Q: What surface of the target does the binder cover?

A: The target is an IrrE N-terminal-like domain-containing protein from Cytophagales. The site consists mostly of loops, with a short helical stretch, and offers aromatic side chains flanked by acidic ones. A 71-residue minibinder covers it with two helices. All structures and binding changes here are computed predictions rather than observations.

Q: The target sequence is: MYKLLVFFLLISLLSCQSNSQPEPPQYNVPAEVEPFILAFRQEAQQRNKTVATNNLIVTFGTTLGEDVCGECIPGKTPRIVLNIDDFCWQKASQQERECLIFHELGHCLLNRAHKTDKFPNGAFISLMNPDNVTVYATCRYPIGDDECDKRPRRSYYIDELFDSSTPTPTWGK

The starting binder, our first parent sequence, is: NPPSYDDLSDGQKNEIRLFGEDDKRDLAGLSPDSPENRRKLARRAKIFMRQRQAPMDHFDAVLPELLEMQR

Backbone model:
Amino acid sequence: MYKLLVFFLLISLLSCQSNSQPEPPQYNVPAEVEPFILAFRQEAQQRNKTVATNNLIVTFGTTLGEDVCGECIPGKTPRIVLNIDDFCWQKASQQERECLIFHELGHCLLNRAHKTDKFPNGAFISLMNPDNVTVYATCRYPIGDDECDKRPRRSYYIDELFDSSTPTPTWGK
Amino acid sequence: NPPSYDDLSDGQKNEIRLFGEDDKRDLAGLSPDSPENRRKLARRAKIFMRQRQAPMDHFDAVLPELLEMQR
Repeated sequence: MYKLLVFFLLISLLSCQSNSQPEPPQYNVPAEVEPFILAFRQEAQQRNKTVATNNLIVTFGTTLGEDVCGECIPGKTPRIVLNIDDFCWQKASQQERECLIFHELGHCLLNRAHKTDKFPNGAFISLMNPDNVTVYATCRYPIGDDECDKRPRRSYYIDELFDSSTPTPTWGK
Repeated sequence: NPPSYDDLSDGQKNEIRLFGEDDKRDLAGLSPDSPENRRKLARRAKIFMRQRQAPMDHFDAVLPELLEMQR
């Protein structure tokens, strides 16, 4: 009787020791957003940065600011909310979409805060600015003979995204 | 003095006109004078102007022009 009770108590103690398994990562990203998550991983890898994207939720919904197209909600599983208004995403160019997603990943996966500094020419230093995230996008609407094509700035803004000490580019002097 | 629509360049005005044509199409199901239309148009205009070279300080001058275009 006594030896059987001690044996059952020891089994119970061993069972409690197995309860420390971490939760699996949660990943839920719309198919149309997946190419930008892949692009982010590739840009990180090219810069020898390790970034885990296997724990991330992206949804289309209502942002805190009605005039805001995306936000990061930090937490155990980071969440990106893309504004459901079709002008934010459906009407955006591929480069505008990339700027938006990389800005939110900067918050969610790189712990970047907003950075408002400008170069002497008035361009934002960082993709992490709160006012105009489309720092390397094309114009959505053409304007006569003047194309506001900022795509050549892309490599600088991604460099700065992964390294806030990135030197001033020649076009920013 | 508050910024005026006439302070914008011809290129900026043309870009606003092209944007306004997009608003007319996308918001065609709403009465231009409705509170819902005014709210949706104002939101679209804020997003548009933040993503362009047009200064945000012209917002109050641009929004009436966009509303007039919907009529």

What do the binder mutations R25W and K46T do?

A: R25 in helix 1 has no lasting contact, while K46 in helix 2 rests against target D67. The pair is predicted to diminish binding greatly. The variant cannot be placed reliably on the target, so the cause is unclear.

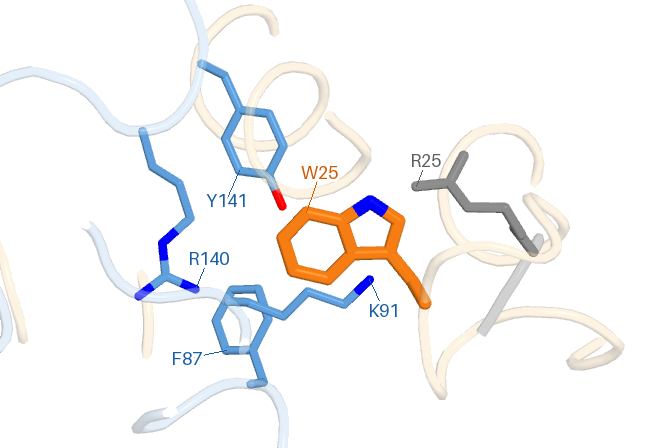
R25W, overlaid on the parent pose, with the old side chain gray, the new one orange and target F87, K91, R140 and Y141 blue. Each close-up shows one of several predicted models, with close polar atoms joined by dashes; the text goes by what most predictions agree on, which may be fewer bonds.

Q: What about R44V with Q51N?

A: In helix 2, R44 forms a salt bridge with target D86 and touches target F87, and Q51 meets target T134. The modelled interaction gets weaker. New contacts are uncertain, but valine cannot form a salt bridge, and asparagine has less reach than glutamine.

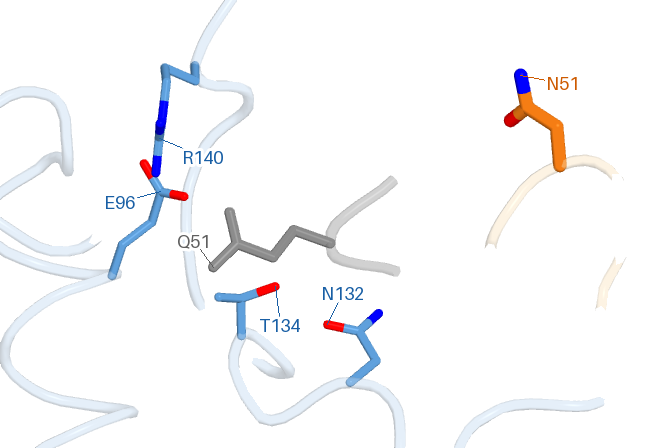
Q51N, overlaid on the parent pose, with target N132 and T134.

Q: And F19I with K46H?

A: F19 in helix 1 lies against target F87 and Y141, and K46 against target D67. This variant is expected to be a weaker binder. Its placement is unresolved, though isoleucine may fit those aromatic rings less well than phenylalanine does.

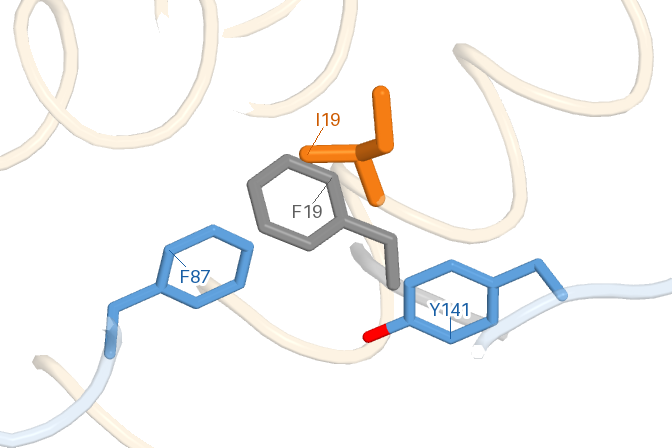
F19I with target F87 and Y141.

Q: How do D26E and R52M fare?

A: D26 in helix 1 pairs with target K91, while R52 in helix 2 has no consistent partner. Together the mutations are predicted to impair binding. Glutamate keeps the charge, and the original contacts offer no clear explanation.

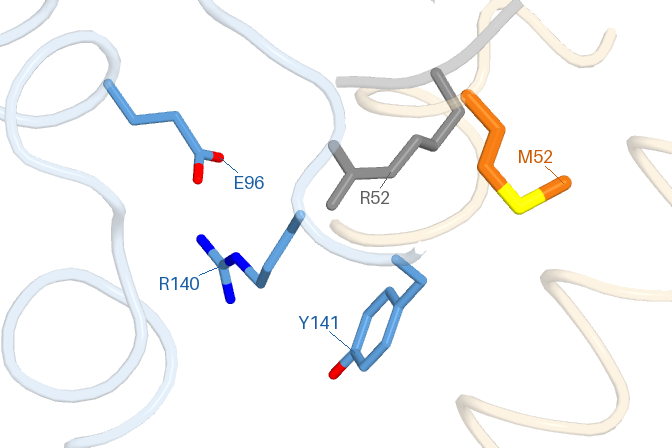
R52M, overlaid on the parent pose, with target E96, R140 and Y141.

Q: What happens with G11R and R52Y?

A: G11 in helix 1 only grazes target I143, and R52 lacks a steady contact. The modelled interaction weakens. No dependable pose emerges, leaving the contribution of each larger side chain unknown.

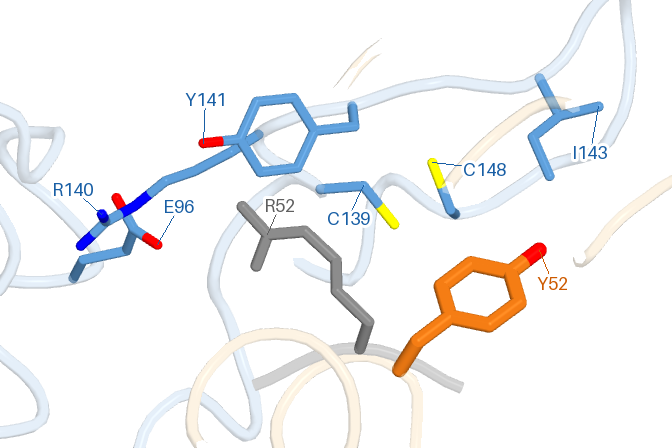
R52Y with target C139, R140, Y141 and I143.

Q: What about D22E and I47K?

A: D22 in helix 1 touches and hydrogen-bonds to target Y141. I47 in helix 2 nestles among target D67, C69 and F87. The variant is expected to be a much weaker binder. Its geometry is uncertain, but a charge may be costly in that partly nonpolar spot, and a longer acid could misalign the hydrogen bond.

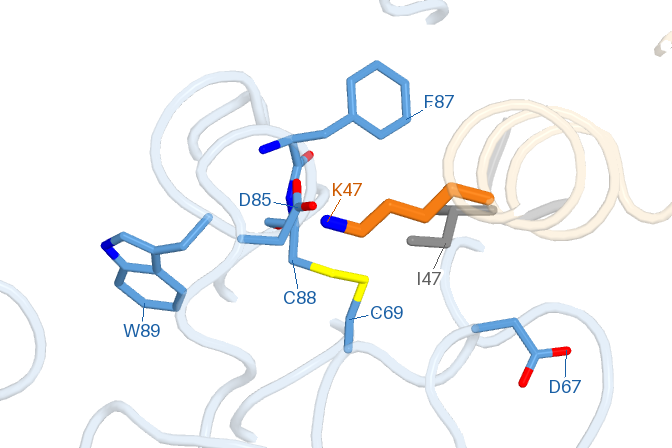
I47K, overlaid on the parent pose, with target D67, C69 and F87.

Q: And F48P with R52I?

A: F48 in helix 2 contacts target F87 and Y141, whereas R52 has no regular partner. These mutations are predicted to impair binding severely. There is no trustworthy pose to inspect, but proline removes an aromatic ring and probably distorts the helix, since it lacks a backbone NH for hydrogen bonding.

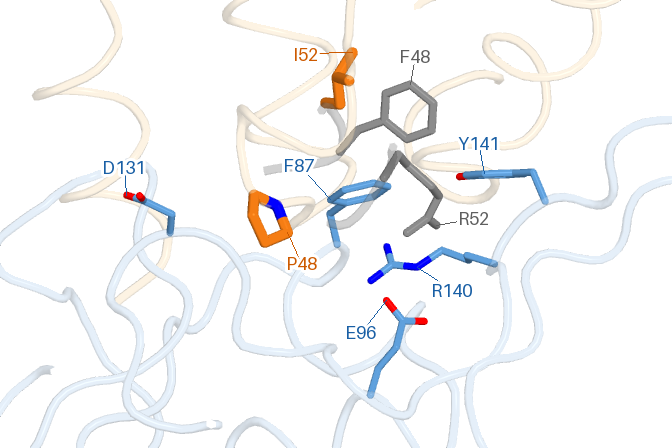
R52I and F48P, overlaid on the parent pose, with target F87, R140 and Y141.

Q: What do G11D and Q53Y do?

A: Both sites are peripheral: G11 brushes target I143, and Q53 in helix 2 brushes target K150. The pair is predicted to diminish binding. Such faint contacts do not explain the loss, and the new ones cannot be assigned.

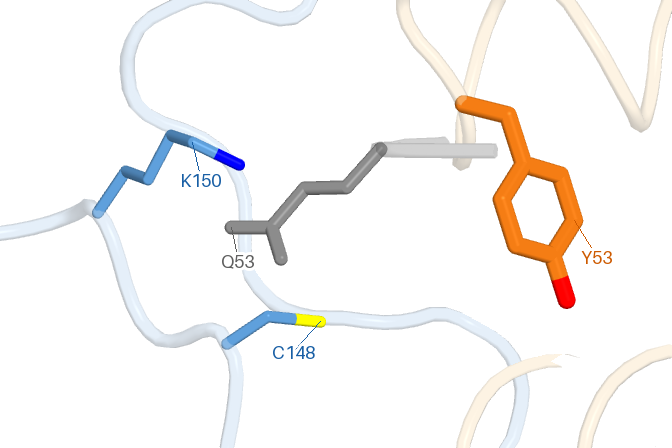
Q53Y, overlaid on the parent pose, with target C148 and K150.

Q: How about P32D with R50P?

A: P32 lies in a loop without a stable target contact. R50 in helix 2 holds target D67 through packing, a salt bridge and a hydrogen bond, and its backbone hydrogen-bonds to target N132. The modelled interaction gets far weaker. The pose is undetermined, but proline plausibly both removes the charge pair and disturbs the helix.

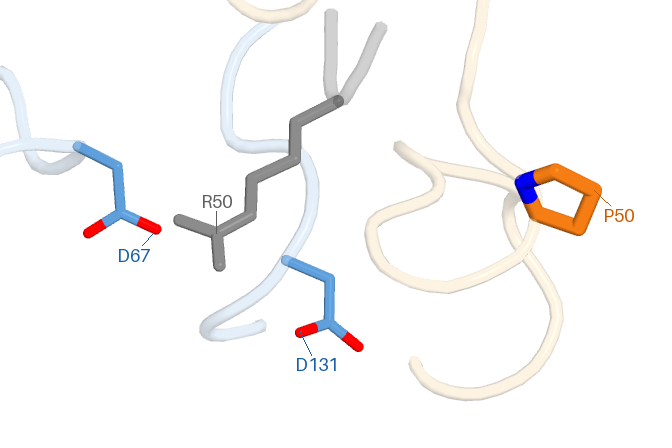
R50P, overlaid on the parent pose, with target D67 and D131.

Q: And R43N with R44K?

A: R43 in helix 2 hydrogen-bonds to the target's N83 and E66 backbone and forms a salt bridge with its D85. R44 engages target D86 and F87. A much weaker binder is expected. Although new contacts are unclear, this acidic patch may favor arginine's reach and broad charged tip.

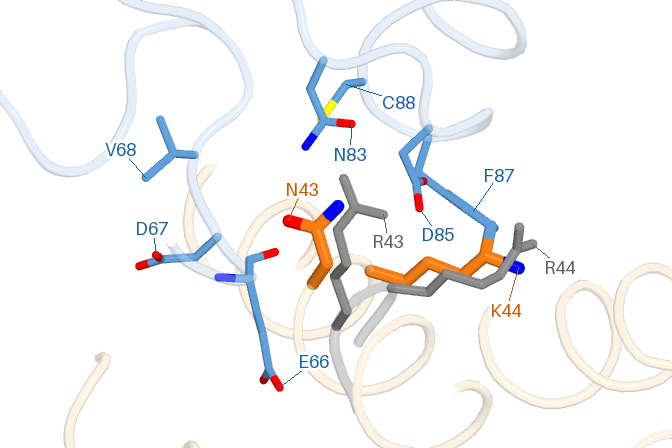
R43N and R44K with target E66, N83, D85 and F87.

Q: What about L18P with D22E?

A: L18 and D22 both meet target Y141 from helix 1. The combination is predicted to diminish binding sharply. No reliable arrangement results, but proline may disrupt the helix facing that tyrosine. D22E again has a companion mutation, so its own effect is unknown.

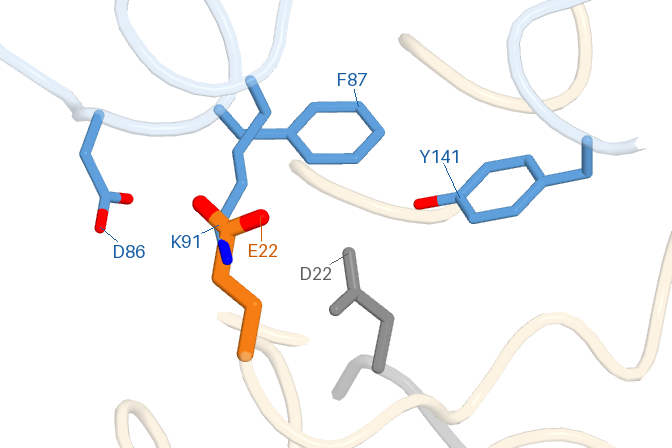
D22E, overlaid on the parent pose, with target F87, K91 and Y141.

Q: How do F19S and D26K fare?

A: F19 sits against target F87 and Y141, and D26 pairs with target K91. The modelled interaction becomes much weaker. With the pose in doubt, one can only infer that serine gives up aromatic packing and lysine may repel target K91.

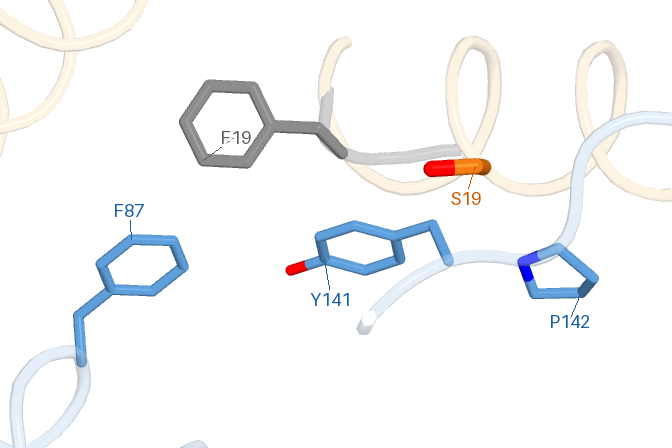
F19S, overlaid on the parent pose, with target F87, Y141 and P142.

Q: What do D23Q and Q53F do?

A: In the parent sequence, still the starting one, D23 in helix 1 has no lasting contact, and Q53 skims target K150. The pair is predicted to boost binding greatly, and this variant becomes the parent sequence.

Q23 lightly touches target F87 and Y141, while F53 finds no steady partner. Binder R44 gains packing and a salt bridge with target D85, and R43 loses its hydrogen bonds to target E66 and N83. Removing a charge beside the aromatic patch may help, but neither mutation can be credited alone.

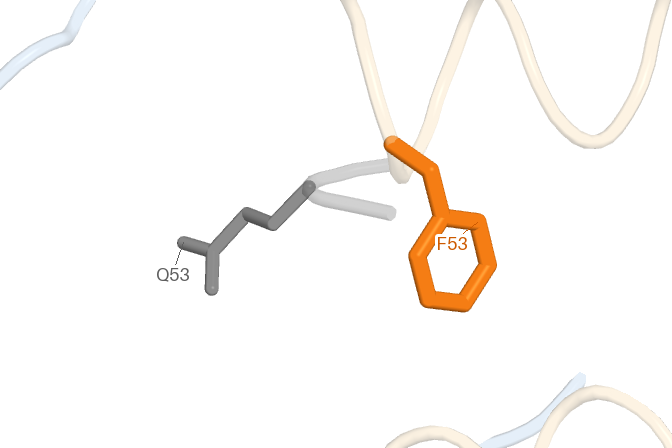
Q53F, with the previous binder overlaid on the new pose and no target residue close enough to draw.

Q: And G11A with L18Q?

A: G11 grazes target I143, and L18 rests on target Y141. Against the new parent sequence, these mutations are predicted to impair binding heavily.

A11 still only brushes target I143. Q18 keeps contact with target Y141 and hydrogen-bonds to the backbone of target P142. Binder R44 gains a salt bridge with target D86, but D22 loses one with target K91, and I47 leaves target C69. Perhaps the added hydrogen bond cannot repay the cost of putting a polar amide in leucine's place.

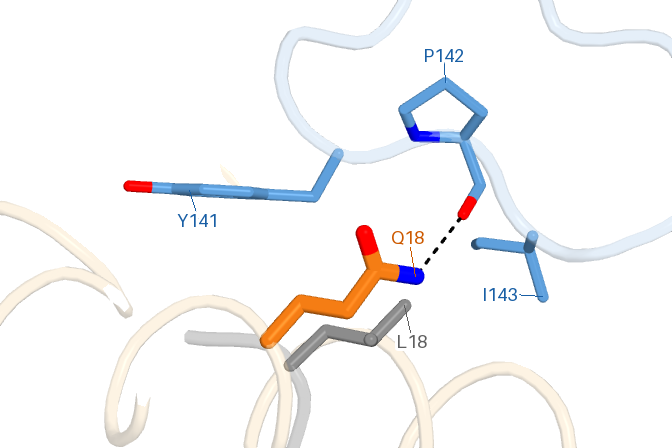
L18Q with target Y141, P142 and I143.

Q: What about E15A with R52K?

A: In the current parent sequence, E15 in helix 1 is near the similarly charged target D146. R52 forms a salt bridge with that aspartate but is also close to the positive target K150. The modelled interaction gets stronger, so both mutations join the parent sequence.

A15 settles against target Y141. K52 touches target Y141 and I143 and hydrogen-bonds to the tyrosine's backbone. Binder Q12 and F53 now reach target I143, and I47 adds target V68, though D22 loses its salt bridge with target K91. Less repulsion and closer packing may together explain the gain.

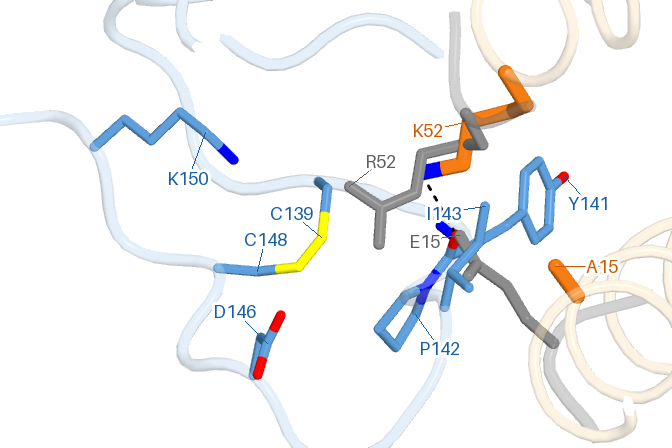
R52K and E15A with target Y141, I143, D146 and K150.

Q: How do D26V and A54N fare?

A: D26 forms a salt bridge with target K91, and A54, in a loop, touches target D131. Predicted binding is essentially unchanged, and the parent sequence is kept. Neither new residue has a stable contact, and the binder sits differently, which may offset the losses.

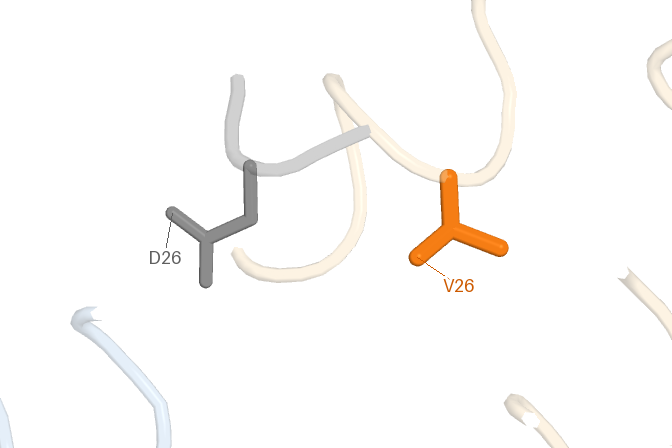
D26V, with the parent overlaid on the new pose and no target residue close enough to draw.

Q: Which variant is best overall?

A: The one carrying E15A, D23Q, R52K and Q53F. It is expected to be a much stronger binder than the start, and its interface is modelled with confidence.

Its sequence is: NPPSYDDLSDGQKNAIRLFGEDQKRDLAGLSPDSPENRRKLARRAKIFMRQKFAPMDHFDAVLPELLEMQR

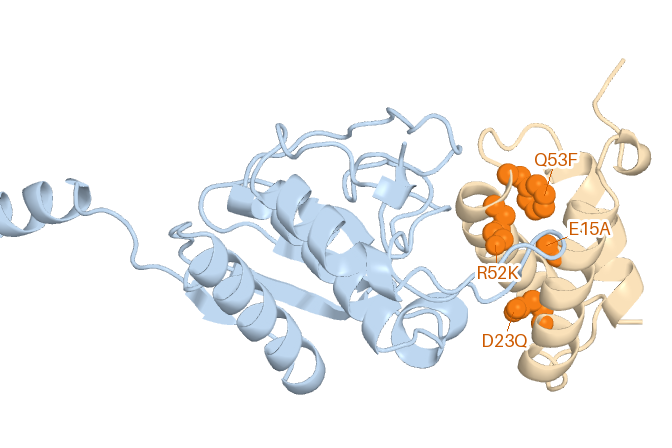
The whole final complex, with the target pale blue, the binder pale orange and side chains that differ from the start as orange spheres.

Q: What does this target want from a binder?

A: Because the mutations come in pairs, preferences at single positions are inferences. The predictions favor a nonpolar face over target F87 and Y141, with aromatic side chains at binder positions 19 and 48, aliphatic ones at 18 and 47, and D22 hydrogen-bonding to the tyrosine. Alongside it, they favor positive side chains at 44, 46 and 50, facing target D85, E66, D67 and D131.

At the edges, they favor neutral Q23 together with F53, and small A15 together with K52. Binder D26 complements target K91 but appears dispensable in another pose. The predictions argue against proline in either contact helix, polar or charged replacements in the nonpolar face, and like charges facing each other across the interface.